The target is the chaperone NapD from Bacillaceae, possibly just one domain of it: MVVSGYYIDTIEGKALSAAIAIGKIKGVDVRHIEENKKIMVIIESDTPGQNDTISDSLKYIDGVLSTSVVYSNYNGK

The starting binder is an 88-residue minibinder: SSKSFLNKLKQVLKETIKKYAEKQGGGGSISDKRIDKFGDFLAEKIVKVYEEANGDFTKEDIEKEFNKLTDDEDLKALFKEALKKRFN

Modelled complex:
């Protein structure tokens, strides 16, 4: 089991729409949405490559400004 | 009652999220469990304001509070439609 955690900064007003789009991604669990434009997610996958693919995809969701890894059980990214 | 208000509000929010997720299209789907989680989260924010209003809280006030949570016009329109259906 490969697990990572990310904080996602969004454009103000787009956190909810981004969180809904993120919630459609297999392996991603939206844990928290902060009023101030932050989303916290946990990503589970079978392989590190799958985990990287999923986490990298978050950057392209409309309204996402940046992503920051806060936990990873497979590397130091 | 407060329970009746909360249950109606949760239903409005969950319908809004479900319809919005379907409208976005693309790959993947959002499970009922995740829809429930989002609905509960959003309901908590609005119920807090409802409780502070001490009973002076209209359908228009509910809409205003939801509209503070997003700038997305589709989310706002879907919420307004679902709200009208259940608070009519």
């Amino acid at each position: 089991m490969v697990v990572s955690g990310y904080y996602i900064d969004t454009i103000e007003g787009k956190a909810l729409s981004a969180a809904i789009a993120i919630g459609k991604i297999k392996g991603v669990d939206v844990r928290h949405i902060e009023e101030n434009k932050k989303i916290m997610v946990i990503i589970e996958s079978d392989t590190p490559g799958q985990n990287d693919t999923i986490s990298d995809s978050l950057k392209y969701i409309d309204g996402v400004l940046s992503t920051s890894v806060v936990y990873s059980n497979y590397n130091g990214k | 009652s407060s329970k009746s208000f909360l249950n109606k509000l949760k239903q409005v929010l969950k319908e809004t999220i479900k319809k919005y997720a379907e409208k976005q299209g693309g790959g993947g789907s959002i499970s009922d469990k995740r829809i429930d989680k989002f609905g509960d989260f959003l309901a908590e924010k609005i119920v807090k304001v409802y409780e502070e209003a001490n009973g002076d809280f209209t359908k228009e006030d509910i809409e205003k509070e939801f509209n503070k949570l997003t700038d997305d016009e589709d989310l706002k329109a879907l919420f307004k439609e679902a709200l009208k259906k259940r608070f009519n």

The site on NapD takes in a helical face (Leu16 to Lys24), the neighboring strand (Val28 to Glu34) and nearby loop residues such as Gly13 and Ile25. The binder meets it mainly with helices 1 and 2, helped by helices 3 and 4 and the loops. All structures and effects described here come from computer prediction, not measurement. Each design is built on the current lead and compared with it, beginning with the starting binder.

The first design has isoleucine in place of Phe38 and glutamine in place of Lys45, and predicted binding is essentially unchanged. Both sit on helix 2. The binder's Phe38 covers target Ala19, Ile20, Val30 and Ile33, while the smaller isoleucine reaches only Ile20. Binder Ile30 now leans on target Gly23, which may compensate, and neither residue at 45 holds a steady contact. The lead stays the same.

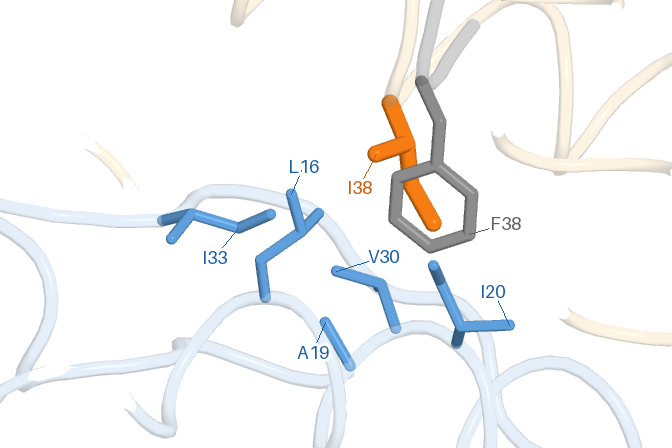
Isoleucine in place of Phe38 near target Ala19, Ile20, Val30 and Ile33, with the old side chain gray, the new one orange and target residues blue. Only one of the repeated predictions is pictured each time, with dashes for its possible hydrogen bonds; a bond that most other predictions lack is treated as absent in the text.

Leucine in place of Ile17, with arginine in place of Phe38, gives a large predicted loss. In the lead, both positions rest against target Ile20, but this variant has no reliable docked structure. A charge on that hydrophobic patch is the likelier problem, though the helix 1 substitution could contribute.

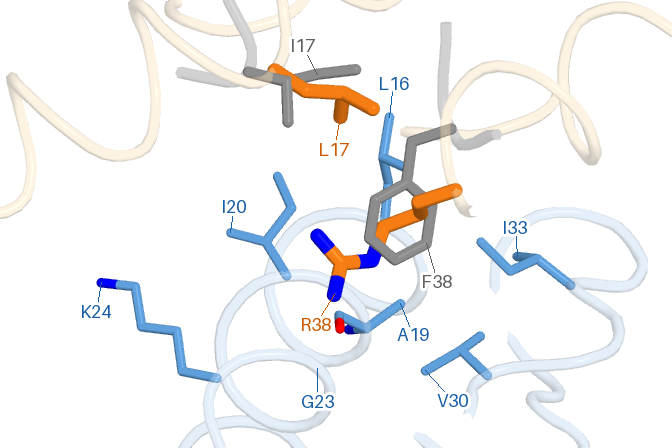
Arginine in place of Phe38 and leucine in place of Ile17, around target Ala19, Ile20, Val30 and Ile33.

Phenylalanine in place of Ala21 and arginine in place of Lys45 are together strongly disfavored by the calculation. The binder's Ala21, on helix 1, lies close enough to target Lys24 to hydrogen-bond through its backbone, so a ring may not fit. That is only an inference, since the variant cannot be placed with confidence.

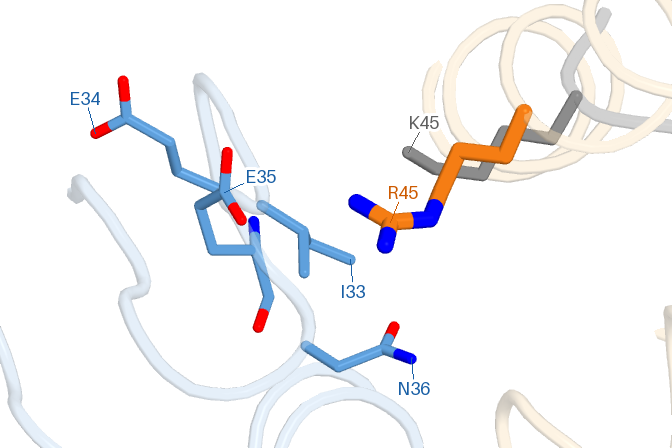
Arginine in place of Lys45, beside target Ile33, Glu34, Glu35 and Asn36.

With arginine in place of Lys37 and valine in place of Leu42, the calculation shows no real preference. On helix 2, the arginine keeps the salt bridge to target Asp29 and adds a hydrogen bond to the Val30 backbone, but still sits near the positive Arg31. Valine maintains contact with target Leu16. Binder Arg34 trades its bond to the target's Ile25 backbone for a salt bridge with Asp29. Neither substitution is kept.

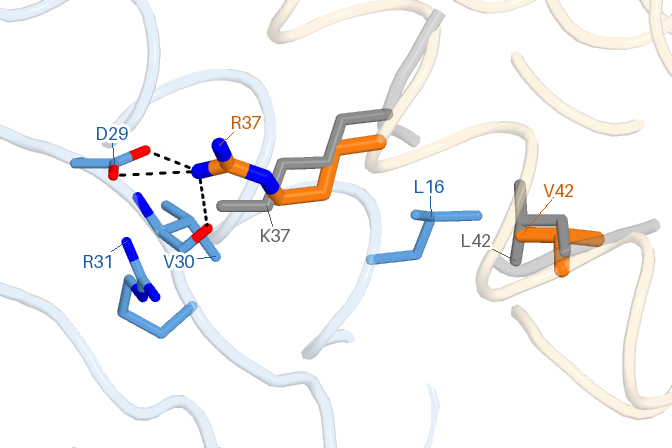
Arginine in place of Lys37 and valine in place of Leu42, with target Leu16, Asp29, Val30 and Arg31.

Leucine in place of Gly28, plus phenylalanine in place of Leu75, is predicted to diminish binding sharply. In the lead, the loop glycine grazes target Lys24, and Leu75 on helix 4 lies against target Leu16 and Ser17. Extra bulk at either spot could interfere, but there is no dependable model of the complex to show which.

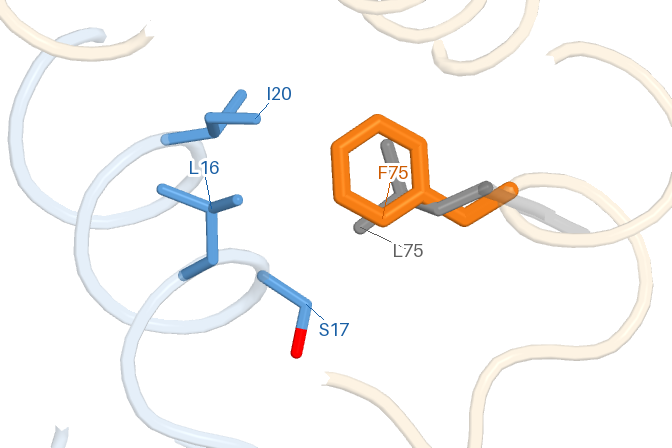
Phenylalanine in place of Leu75, next to target Leu16, Ser17 and Ile20.

Tryptophan in place of Phe38 and glutamine in place of Phe41 leave predicted binding about level. Tryptophan covers the same hydrophobic patch and hydrogen-bonds to the target's Val30 backbone. Position 41, also on helix 2, exchanges packing against target His32 and Ile33 for a bond to the Arg31 backbone. Binder Ile30 packs more closely, but Arg34 loses its bonds to target Gly23 and Ile25, and Lys37 loses its salt bridge. These effects seem to cancel, and the lead stands.

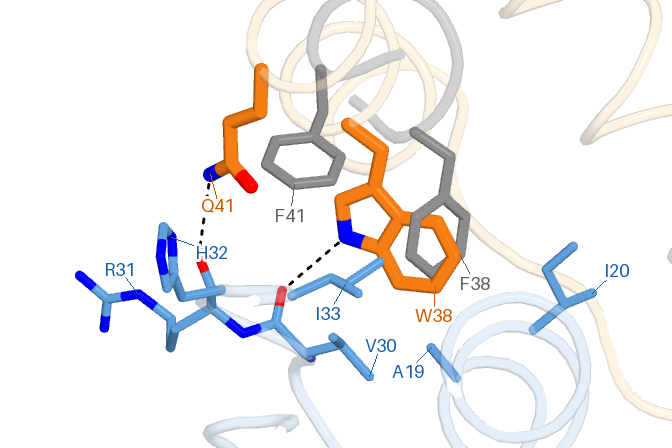
Tryptophan in place of Phe38 and glutamine in place of Phe41, facing target Ala19, Ile20 and Val30 through Ile33.

Valine in place of Gly28, paired with isoleucine in place of Phe38, is neutral in the calculation. Isoleucine again reaches only target Ile20. Valine, however, packs against target Lys24 and bonds to it through the backbone, while binder Ile30 and Leu75 pick up target Gly23 and Ile20, respectively. Position 28 can evidently take a side chain, but the pair is not adopted.

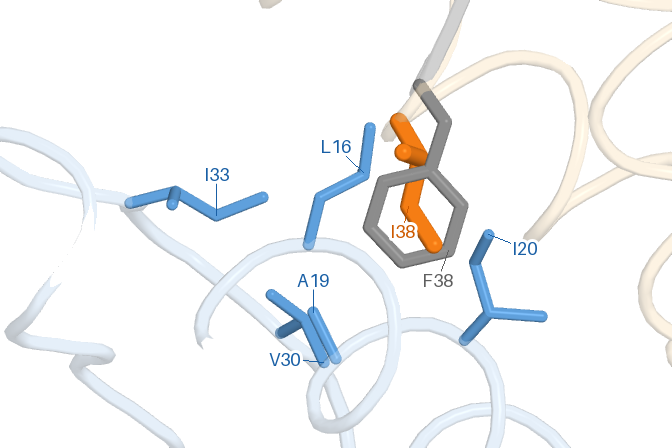
Isoleucine in place of Phe38, among target Leu16, Ala19, Ile20, Val30 and Ile33.

A large predicted loss follows from isoleucine in place of Lys37 and glutamate in place of Phe66. The first removes the charge that pairs with target Asp29. The second puts an acid on helix 3 where a ring had covered target Leu16. Either could explain why no convincing complex emerges.

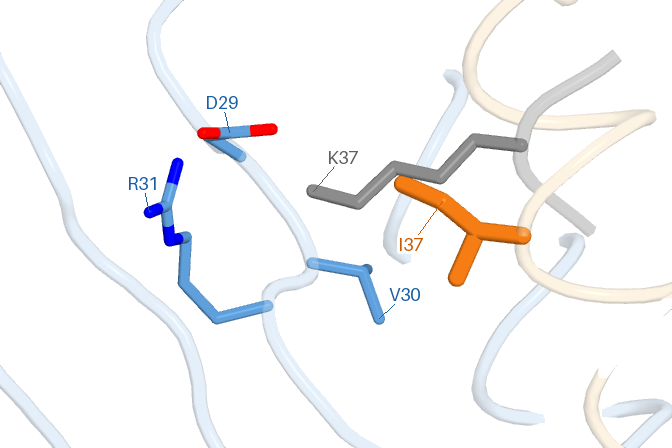
Isoleucine in place of Lys37, opposite target Asp29, Val30 and Arg31.

The design with glutamine in place of Ile30 and tyrosine in place of Lys45 is heavily disfavored by the calculation. In the lead, the loop residue Ile30 only brushes target Ile20, Gly23 and Lys24, and Lys45 has no steady partner. Such light contacts do not explain why the variant's placement becomes uncertain.

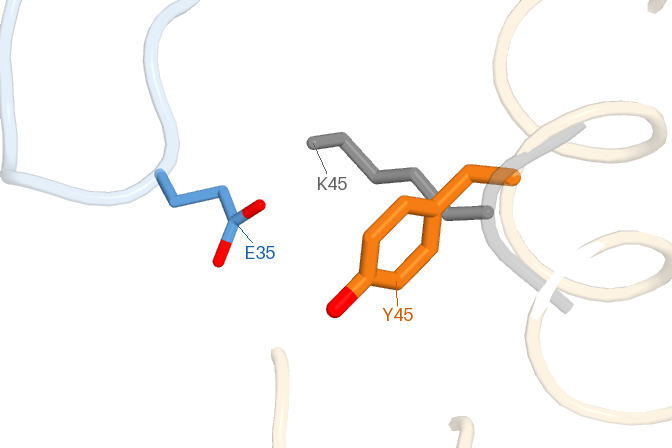
Tyrosine in place of Lys45 near target Glu35, with the variant overlaid on the earlier design's pose.

Valine in place of Ile30, with leucine in place of Asp72, is also predicted to diminish binding greatly. Asp72 is a loop residue just within reach of target Gly13 and Ser17, and again the variant has no trustworthy docked structure. Ile30 may matter more than its contacts suggest, perhaps by shaping its loop, but it is never changed alone.

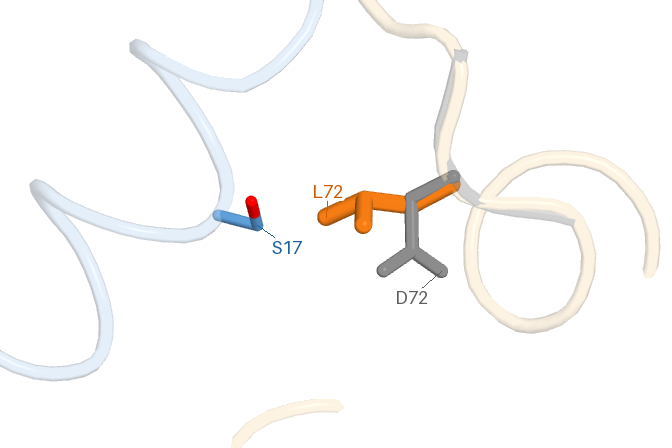
Leucine in place of Asp72 near target Ser17, with the variant overlaid on the earlier design's pose.

Lysine in place of Arg34 and leucine in place of Phe41 are favored by the calculation. From helix 2, the lysine keeps the hydrogen bonds to the backbone of target Gly23, Ile25 and Val28, where carbonyl oxygens at a helix end suit a positive group. Leucine packs against target Arg31 instead of His32 and Ile33. Binder Gln24 gains packing with target Lys24, and Leu75 with target Ile20. The binder may be seated better overall, though neither substitution can take sole credit. This becomes the current lead.

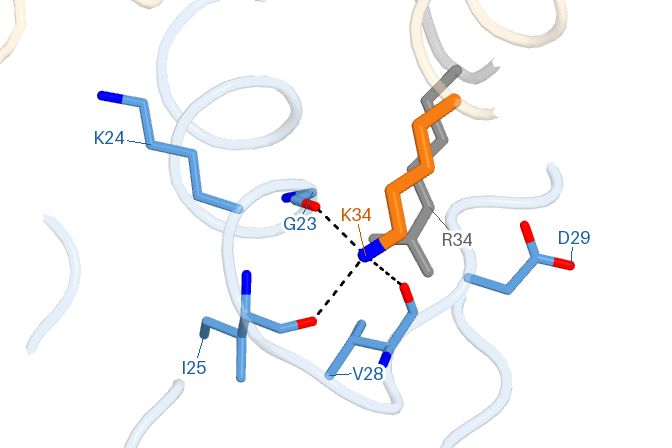
Lysine in place of Arg34, with target Gly23, Lys24, Ile25, Val28 and Asp29.

Aspartate in place of Gly25 and isoleucine in place of Lys34 bring a large predicted loss. The loop aspartate forms a salt bridge with target Lys24, replacing the glycine's backbone bond. Isoleucine, however, cannot donate side-chain hydrogen bonds and merely grazes target Gly23. Binder Gln24 also lets go of target Lys24, and Leu41 of target Arg31. Losing the backbone anchor at 34 plausibly costs more than an exposed salt bridge repays.

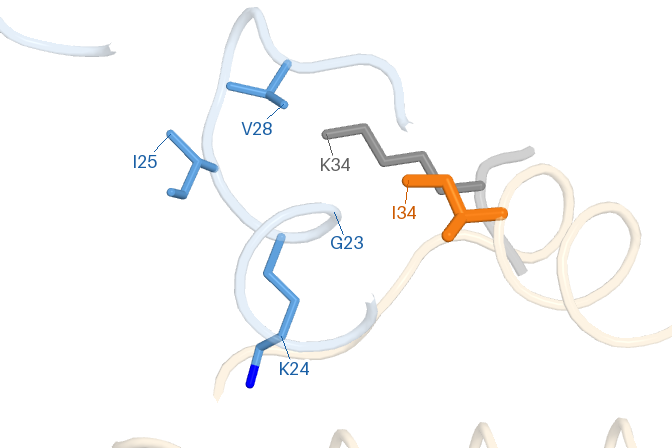
Isoleucine in place of Lys34, beside target Gly23, Lys24, Ile25 and Val28.

Glutamine in place of Leu42, together with glutamate in place of Lys45, is strongly disfavored by the calculation. Glutamine still touches target Leu16, but offers it a polar amide. In the current lead, Lys45 hydrogen-bonds to the target's Ile33 backbone, and glutamate loses that bond in a region near the acidic Glu34 and Glu35. Binder Gln24 also slips away from target Ser17 and Ala21. Both substitutions look chemically mismatched.

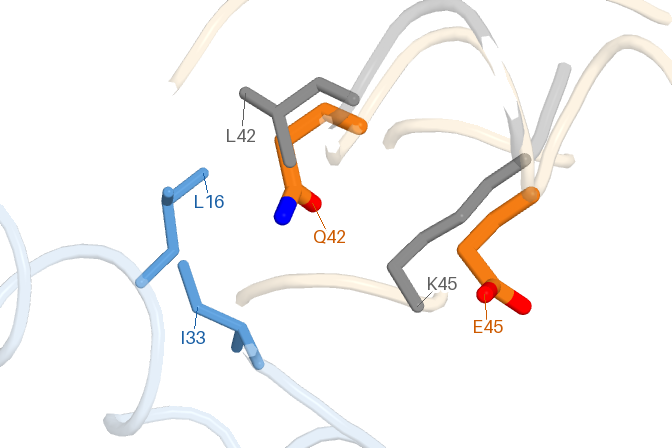
Glutamine in place of Leu42 and glutamate in place of Lys45, with target Leu16 and Ile33.

Phenylalanine in place of Ala21, now with alanine in place of Lys45, is predicted to diminish binding severely. No credible complex is found. Alanine cannot make the lysine's bond to target Ile33, but the ring at binder position 21 is common to this and an earlier large loss, which supports the idea of crowding near target Lys24.

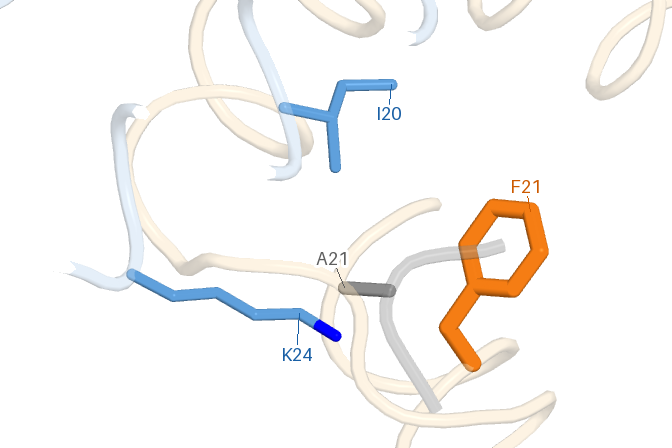
Phenylalanine in place of Ala21 near target Ile20 and Lys24, with the variant overlaid on the earlier design's pose.

For threonine in place of Ile17 and tyrosine in place of Lys37, the result is a predicted loss. Threonine still meets target Ile20, though with a more polar surface, and binder Leu75 loses contact with that residue. Tyrosine lies against target Val30 and Arg31 but gives up the Asp29 salt bridge, which the new packing apparently does not make up for.

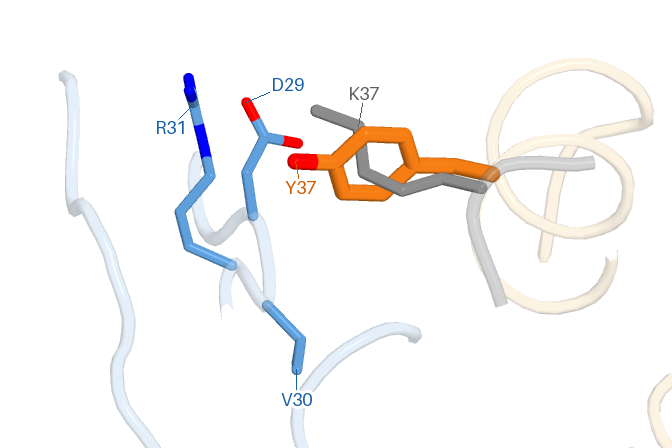
Tyrosine in place of Lys37, alongside target Asp29, Val30 and Arg31.

Valine in place of Ile17 and arginine in place of Lys37 are predicted to boost binding. Valine keeps a nonpolar contact with target Ile20. Arginine retains the packing and salt bridge with target Asp29, without lysine's close approach to Arg31, and binder Ile30 settles against target Ile20 and Lys24. Less charge repulsion may help, but this arginine was part of a neutral pair earlier, so the gain could depend on valine or on the changed background. This is the new current lead.

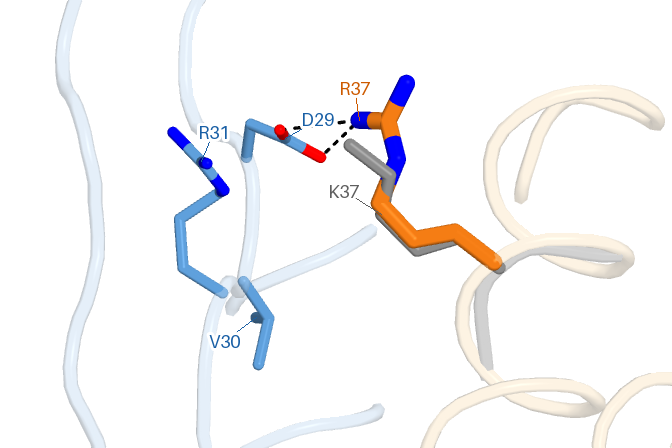
Arginine in place of Lys37, with target Asp29, Val30 and Arg31.

Asparagine in place of Tyr20 and tyrosine in place of Asp72 are disfavored by the calculation. On helix 1, asparagine keeps contact with target Ile20 but loses the ring's packing against Ser17. The new tyrosine reaches target Lys14 and Ser17 and hydrogen-bonds to target Asp62. Meanwhile, binder Thr70 and Leu75 lose target Leu16 and Ile20, respectively, suggesting that contacts at the rim do not replace central packing.

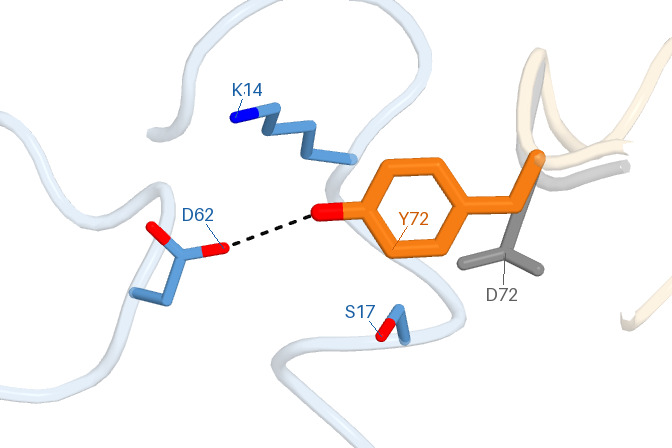
Tyrosine in place of Asp72, near target Lys14, Ser17 and Asp62.

Leucine in place of Phe38, with histidine in place of Leu41, comes out as a predicted loss. Leucine touches target Leu16 and Ile33, leaving Ala19, Ile20 and Val30. Position 41 shifts from target Val30 and Arg31 to His32 and Ile33, bonding to the Ile33 backbone. Binder Ile30 also withdraws from target Ile20 and Lys24. Since isoleucine was tolerated at 38, smaller size alone is an incomplete explanation, and losing coverage of Ile20 may matter more.

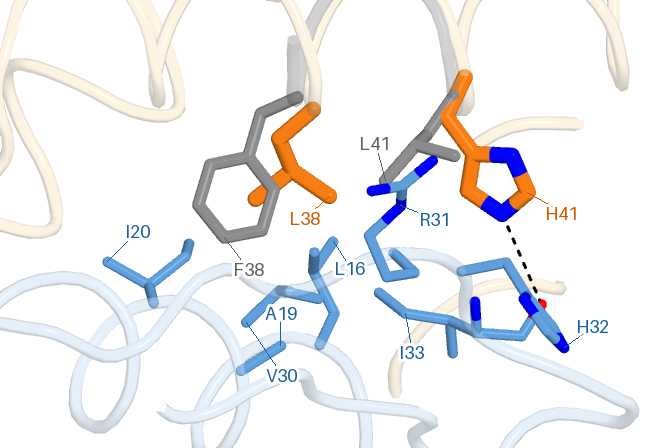
Leucine in place of Phe38 and histidine in place of Leu41, against target Leu16, Ala19, Ile20 and Val30 through Ile33.

The best design overall carries Val17, Lys34, Arg37 and Leu41, with a confidently modelled interface and a large predicted gain over the start: SSKSFLNKLKQVLKETVKKYAEKQGGGGSISDKKIDRFGDLLAEKIVKVYEEANGDFTKEDIEKEFNKLTDDEDLKALFKEALKKRFN

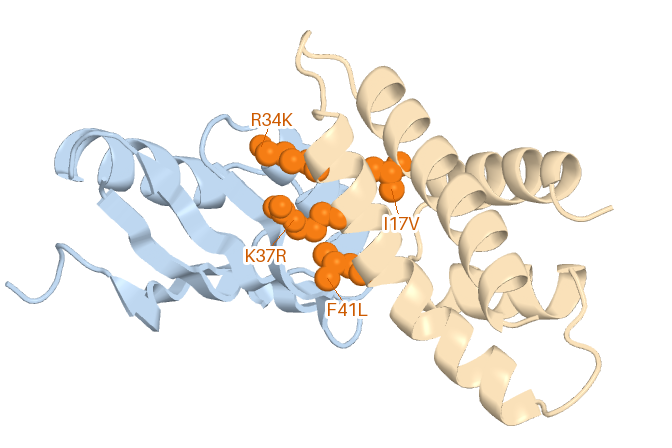
The final complex, with the target pale blue, the binder pale orange and side chains that differ from the start as orange spheres.

For this target, the predictions favor hydrophobic coverage of Leu16, Ile20 and the adjoining strand. Binder Val17, Tyr20, Ile30, Phe38 and Leu75 surround target Ile20, while Leu42, Phe66, Thr70 and Leu75 cover target Leu16. Binder position 38 suits phenylalanine, with tryptophan or isoleucine tolerated in the pairs tried, and the favored designs have leucine at 41 against the strand.

Around that core, the predictions favor positive side chains on helix 2: lysine at 34 for the backbone of target Gly23, Ile25 and Val28, arginine at 37 for target Asp29, and lysine at 45 for the target's Ile33 backbone. Binder Ala21 and Gly25 hold target Lys24 through their backbones, assisted by Gln24, and Asp71 makes a backbone bond to target Gly13.

The calculation disfavors designs that put charged or polar groups at binder positions 17, 38, 42 or 66, remove the positive charge at 34 or 37, add a ring at 21 or 75, or replace Ile30. Because every substitution comes with a partner, these warnings are inferences from pairs.